A glycine lies exposed on a helix of the target, a DUF6471 domain-containing protein from Geobacteraceae. Having no side chain, it leaves a shallow hollow among neighbouring alanines, lysines and aliphatic residues. The binder is a 117-residue nanobody, numbered sequentially rather than by an antibody scheme. All structures and binding outcomes described here are computed, not measured.

Target sequence: MATDRSNKLTPEAEFNAKAKGILKAELALRGIGHQELADRLSSSGLETTKASVDCKLSRGSFGAGFFLQCLRVIGCEKIEINSIGKLEGV

Starting nanobody: QVQLQESGGGLVQAGGSLRLSCAASGSLSRFSTLGWYRQAPGKQRELVAVIVNTVPRYADSVKGRFTISRDNAKNTVYLQMDSLRPEDTAVYYCNAETDGKYSESYWGQGTQVTVSS

In the starting model, the binder's CDR2 residue V52 lies over that glycine, G21, and over target I22 and A25. Binder N53 hydrogen-bonds to the backbone of target K18, R57 pairs with target E26, and framework L47 rests against target A28 and L29. From CDR3, E97 forms a salt bridge with target K24, D99 lies against A17, and the G100 backbone hydrogen-bonds to K20. Each mutant is made from, and compared with, the working design, meaning the best design so far. Substitutions always refer to the binder.

## Mutant 1

By the model's reckoning, V55→Y gives a weaker binder than the starting design, which is retained. The CDR2 valine sits against target E80, in a loop beside the helix. The tyrosine instead lies on G21, I22 and A25 and hydrogen-bonds to E26, with the nanobody docked differently. The larger ring may not fit the original arrangement, and its new contacts apparently do not compensate.

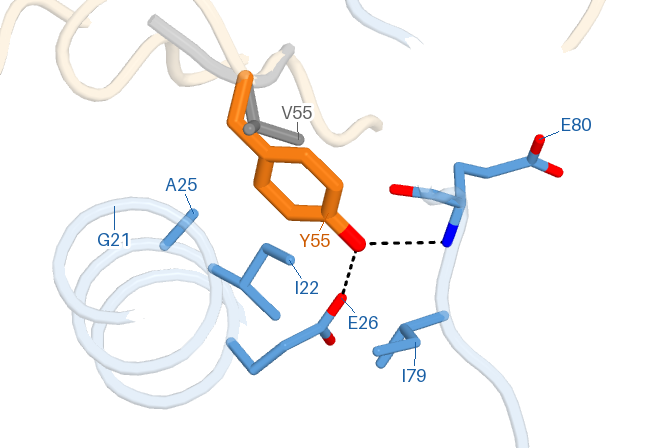
V55→Y near target G21, I22, A25, E26 and E80, with the old binder laid onto the new pose; in all close-ups the old side chain is gray, the new one orange and target residues blue. The close-ups each come from a single predicted structure, whose polar contacts are dashed; some don't hold up in repeat predictions, and the text doesn't count them.

## Mutant 2

The predicted effect of V52→K/E97→P/G100→M is a large reduction in binding, so the starting design stays. No reliable docking emerges, and new contacts cannot be assigned. The substitutions put a charge where valine covers a nonpolar patch, remove the acid paired with target K24, and restrict a CDR3 backbone that bonds to K20. Any of these could be responsible.

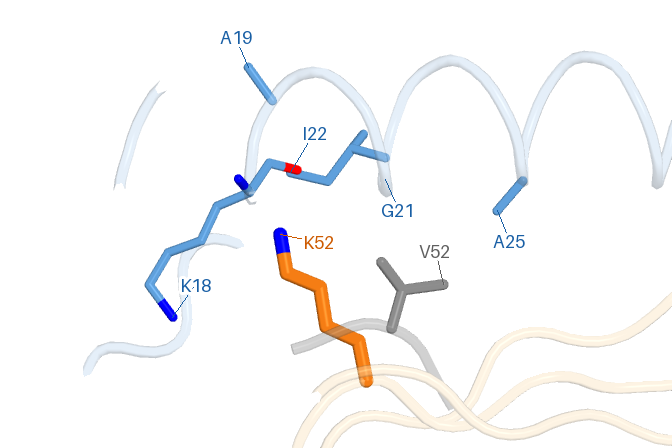
V52→K beside target K18, G21, I22 and A25, with the mutant laid onto the earlier design's pose.

## Mutant 3

Modelled with the target, S32→N/R57→K/D99→Y appears to bind more strongly, and it becomes the working design. In CDR3, the aspartate meets only target A17, whereas the tyrosine spreads across A17, K20, G21 and K24. A flat ring plausibly suits the glycine hollow and the aliphatic stems of the flanking lysines. In CDR1, N32 reaches A17, where serine has no stable contact. K57 keeps the salt bridge to target E26 and the contact with L29, without the arginine's close approach to the like-charged target R30.

The pose shifts, and binder T33 takes over from V52 at G21. The E97 salt bridge and G100 hydrogen bond are both lost. This mutant alone cannot apportion the gain among its substitutions.

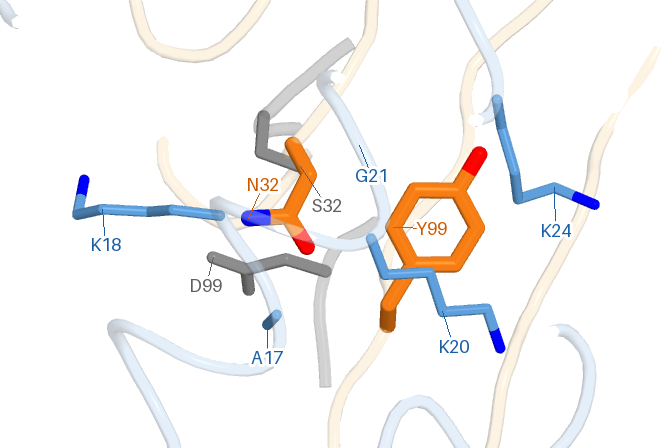
D99→Y and S32→N with target A17, K18, K20, G21 and K24.

## Mutant 4

With Y58→T, predicted affinity increases, and the substitution joins the working design. This CDR2 position only grazes target L29, whether it holds tyrosine or threonine, so the contacts do not explain the improvement.

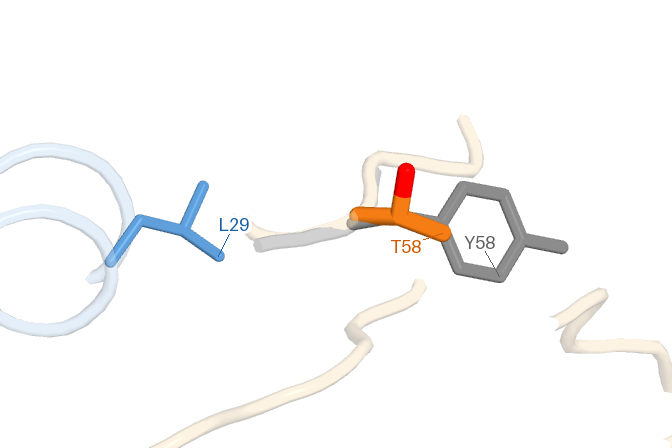
Y58→T near target L29.

## Mutant 5

The model rates T58→N about level with the working design, which keeps its threonine. Asparagine makes the same glancing contact with target L29. Both small polar residues seem to serve here, although why they should outdo tyrosine remains unclear.

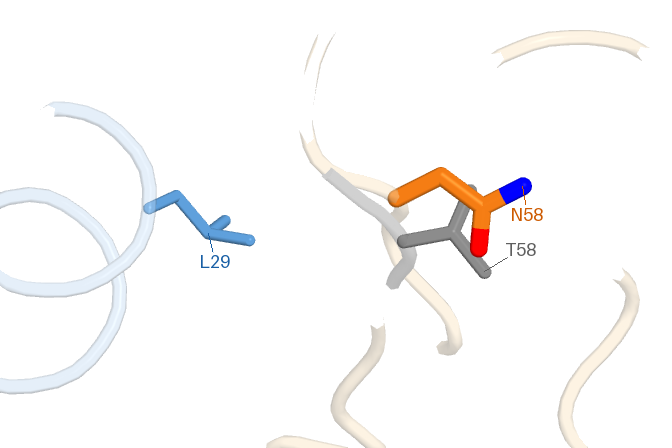
T58→N near target L29.

## Mutant 6

The effect of S103→T on computed binding is neutral, and it is not adopted. The CDR3 serine brushes target K20 and S58, while threonine hydrogen-bonds to K20. Such a bond at the exposed rim probably gains little, because it replaces similar bonds to water.

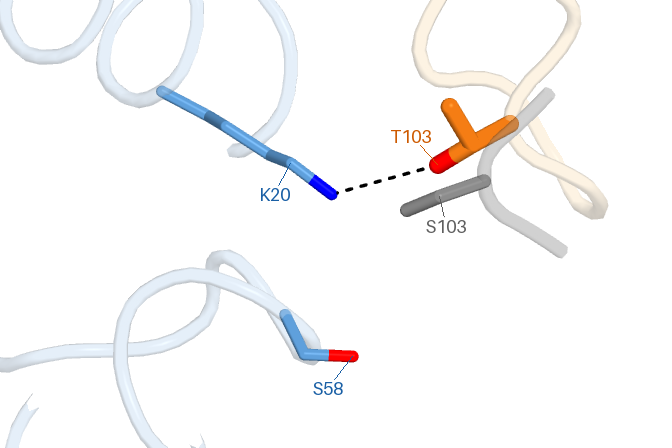
S103→T with target K20 and S58.

## Mutant 7

In the modelled complex, N32→W seems a much weaker binder, and N32 is kept. Asparagine sits against target A17, but the indole lies on K18 and the pose shifts. Binder T33 leaves G21, V52 leaves A25, and N53 loses its hydrogen bond to the K18 backbone, although the E97–K24 salt bridge returns. The likely reading is that tryptophan is too bulky here and displaces its neighbours from the helix.

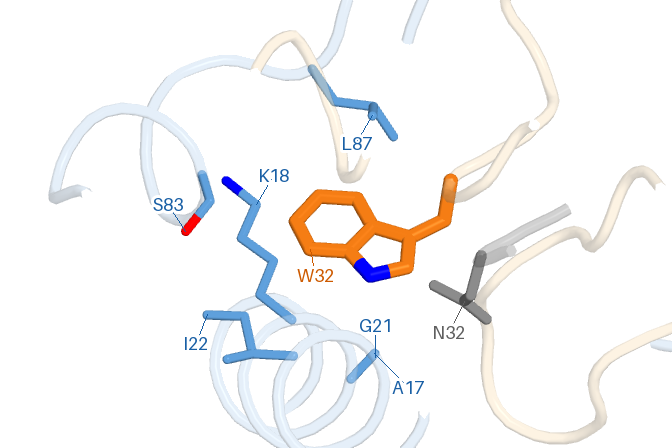
N32→W among target A17, K18, G21, I22, S83 and L87.

## Mutant 8

Following N53→D/T54→I/G100→A, predicted affinity falls, and the working design is unchanged. D53 exchanges the hydrogen bond to the target K18 backbone for a salt bridge with that lysine. I54 reaches target N82, where threonine has no lasting contact, and A100 firms up the glycine's faint contact with L9. Binder V50 gains A25, but V52 loses it and V55 loses N82. The added contacts may be worth less than those they displace, though no single substitution can be blamed.

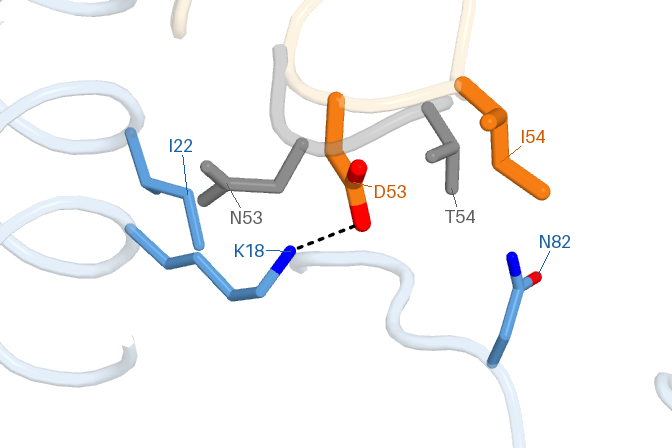
N53→D and T54→I with target K18, I22 and N82.

## Mutant 9

According to the model, T54→P binds far more weakly than the working design and is set aside. Unlike threonine, the proline finds a partner, target K86, but the pose shifts. Binder N32 gains a hydrogen bond to the A17 backbone, and E97 regains K24. N53 now bonds to K18 through its own backbone instead of making its former bond, while T33 and V52 lose G21 and A25, respectively. Proline probably reshapes the CDR2 turn, showing how a residue with no steady contact can still matter.

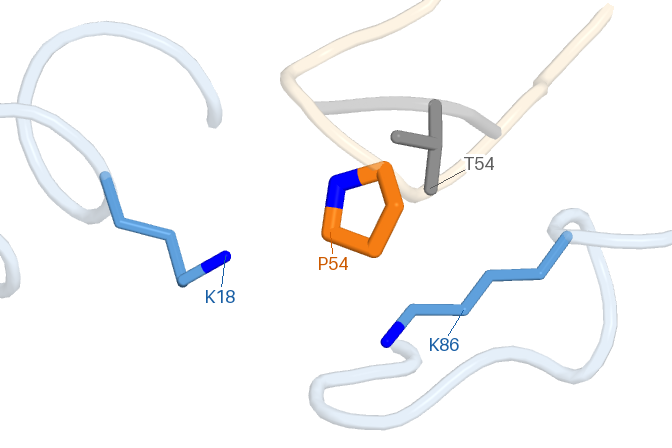
T54→P with target K18 and K86.

## Mutant 10

For T33→V/N53→Y/G100→A, the computed effect is a large loss of binding, and none is carried forward. V33 lacks the threonine's contact with target G21. Y53 still lies against K18 and hydrogen-bonds to the backbones of both A17 and K18, while A100, like glycine, only skims L9. In the shifted pose, binder N32, V52 and V55 lose A17, A25 and N82, respectively. Fitting the larger residue at 53 may cost this packing, but the lost hydroxyl at 33 could also contribute.

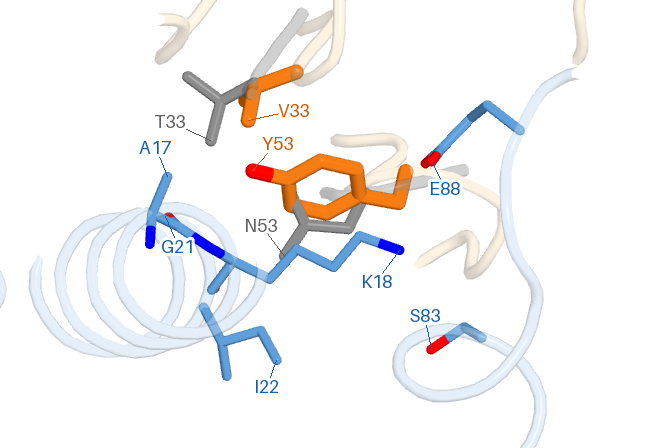
N53→Y and T33→V with target A17, K18, G21, I22, S83 and E88.

## Mutant 11

The V52→M/A59→I/G100→L mutant appears weaker when modelled with the target, so the working design stands. Valine covers target I22 and A25, whereas methionine keeps I22, gives up A25 and reaches G21 and S83. I59 makes fuller contact with L29 than alanine does, and L100 grazes A17 instead of L9. Binder N53 leaves the K18 backbone for that of target N82 and also meets G85, while N32 and T33 lose their hold on the helix. Contact seems to drift toward the neighbouring loop, perhaps because of the longer side chain at 52.

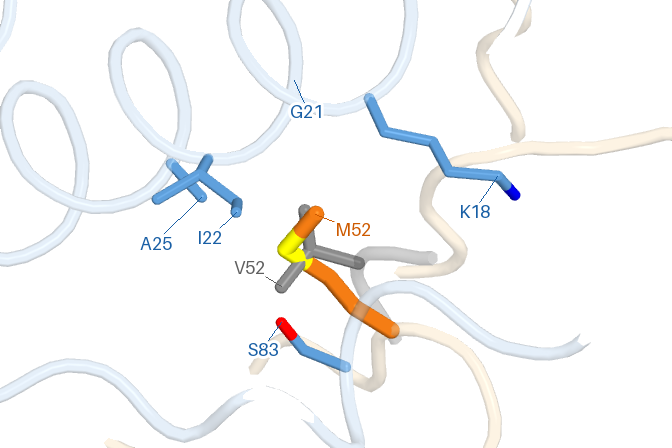
V52→M with target K18, G21, I22, A25 and S83.

## Mutant 12

As a result of V52→M/N53→I/Y99→M, expected affinity drops sharply, and the mutant is discarded. M52 keeps target I22 and A25 and adds S83. I53, whose side chain cannot hydrogen-bond, moves from K18 to S83 and G85. M99 meets only K18, abandoning the surface that tyrosine covers. Binder N32 and T33 again lose their contacts, and E97 again pairs with K24. Losing both the ring and the amide is a plausible cause, although their effects are not separated.

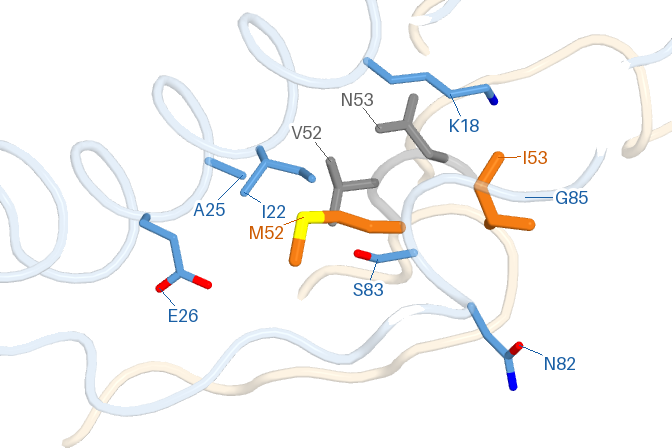
N53→I and V52→M with target K18, I22, A25, E26, N82, S83 and G85.

## Mutant 13

The model makes S103→K a far weaker binder than the working design, which keeps serine. That serine lies at the edge of the interface, near target K20 and S58. The lysine has no stable partner, and the nanobody adopts a different pose. Since threonine is tolerated, the problem may be length or a positive charge brought close to K20.

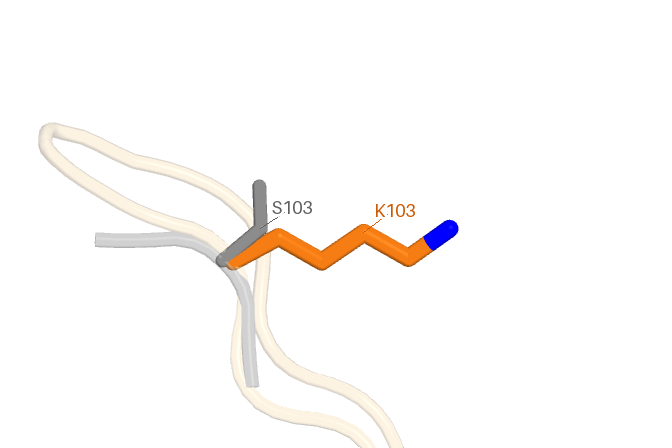
S103→K, with the old binder laid onto the new pose and no target residue near enough to draw.

## Mutant 14

The predicted effect of N32→S/N53→D/Y99→D is a reduction in binding, and the working design is retained. D99 forms salt bridges with target K20 and K24 in place of the tyrosine's broad contact. The docking differs: S32 only grazes K24 instead of resting on A17, and D53 brushes K20 instead of bonding to K18. Matching the target's positive charges apparently does not make up for the interactions surrendered.

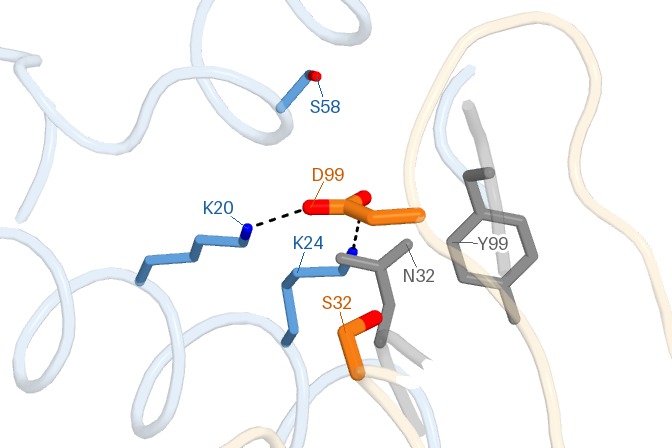
Y99→D and N32→S with target K20, K24 and S58, the old binder laid onto the new pose.

## Mutant 15

Modelled in complex, Y99→D alone looks a much weaker binder, and tyrosine stays. The aspartate again pairs with target K20 and K24 in a different pose, giving up A17 and G21. This isolates position 99 and suggests that covering the hollow is worth more than solvent-exposed salt bridges. It also supports a role for the tyrosine in the gain of mutant 3. The contacts do not show why the loss is milder in mutant 14.

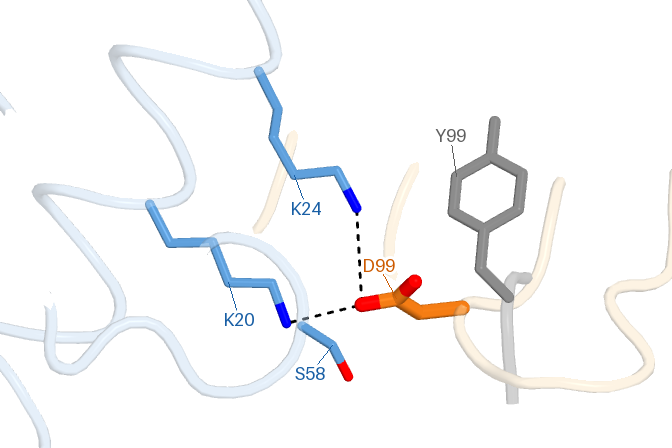
Y99→D with target K20, K24 and S58, the old binder laid onto the new pose.

## Mutant 16

With V52→W/G100→F/S103→Q, computed affinity decreases steeply, and the working design is kept. The model finds no dependable arrangement for the complex. Every substitution adds bulk: at 52, where valine fits against target I22 and A25, and at two CDR3 positions that scarcely reach the target. Crowding is a reasonable guess, but it cannot be traced to one site.

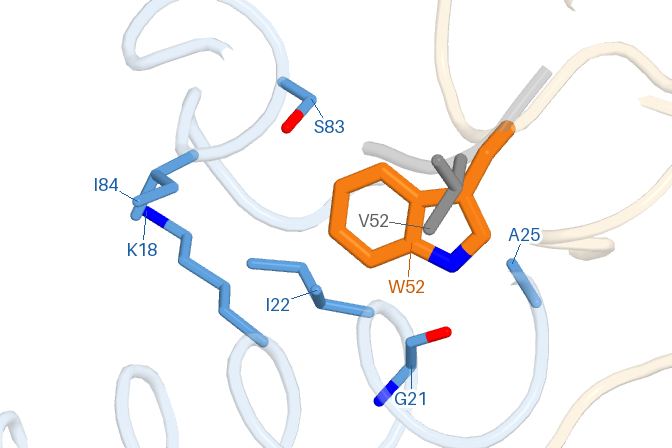
V52→W with target K18, G21, I22, A25, S83 and I84.

## Mutant 17

By the model's estimate, T33→N binds about as well as the working design, and threonine remains. Asparagine preserves the contact with target G21 and adds a hydrogen bond to its backbone. As at position 103, an extra hydrogen bond brings no clear gain. Either small polar side chain seems able to sit against the glycine.

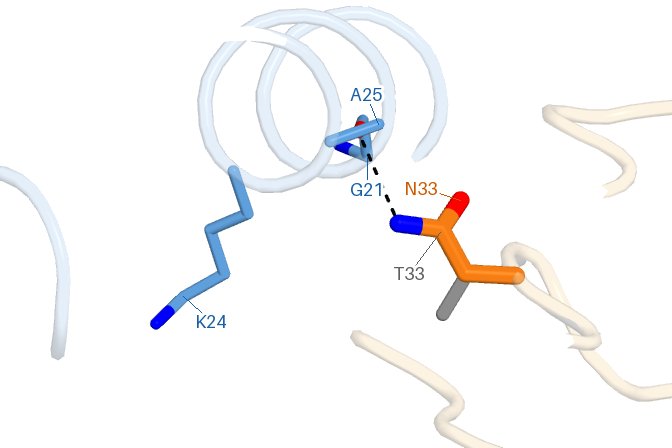
T33→N with target G21, K24 and A25.

## The final design and the target's preferences

The best design overall is mutant 4, which carries S32→N/R57→K/Y58→T/D99→Y. It is predicted to bind far better than the starting nanobody, with moderate confidence in the modelled interface.

Final nanobody: QVQLQESGGGLVQAGGSLRLSCAASGSLSRFNTLGWYRQAPGKQRELVAVIVNTVPKTADSVKGRFTISRDNAKNTVYLQMDSLRPEDTAVYYCNAETYGKYSESYWGQGTQVTVSS

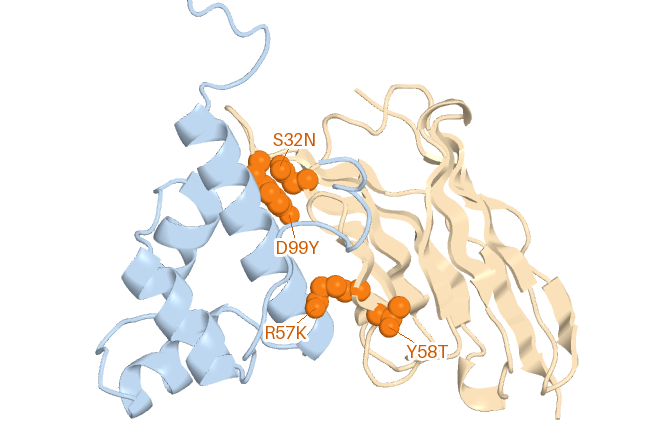
The final complex, with the target pale blue, the binder pale orange and side chains that differ from the start shown as orange spheres.

The predictions favor close coverage of the target helix from A17 to L29. Tyrosine at binder position 99, lying over G21 and between K20 and K24, clearly outperforms aspartate. Beside it, the preferred residues are small and polar: asparagine at 32 against A17, and threonine or asparagine at 33 against G21. In CDR2, the best model has a compact valine at 52 on I22 and A25, and asparagine at 53 bonded to the K18 backbone, although neither is varied alone. V55 meets the target loop at E80 and N82, K57 pairs with E26, and binder L47 and V50 cover L29. Small polar residues are also favored at 58, for reasons the contacts leave open, and tolerated at 103.

The predictions disfavor tryptophan at 32, proline at 54, tyrosine at 55 and lysine at 103, as well as every tested combination that enlarges 52 or replaces N53. Above all, they argue against trading coverage of the glycine hollow for salt bridges to the lysines around it.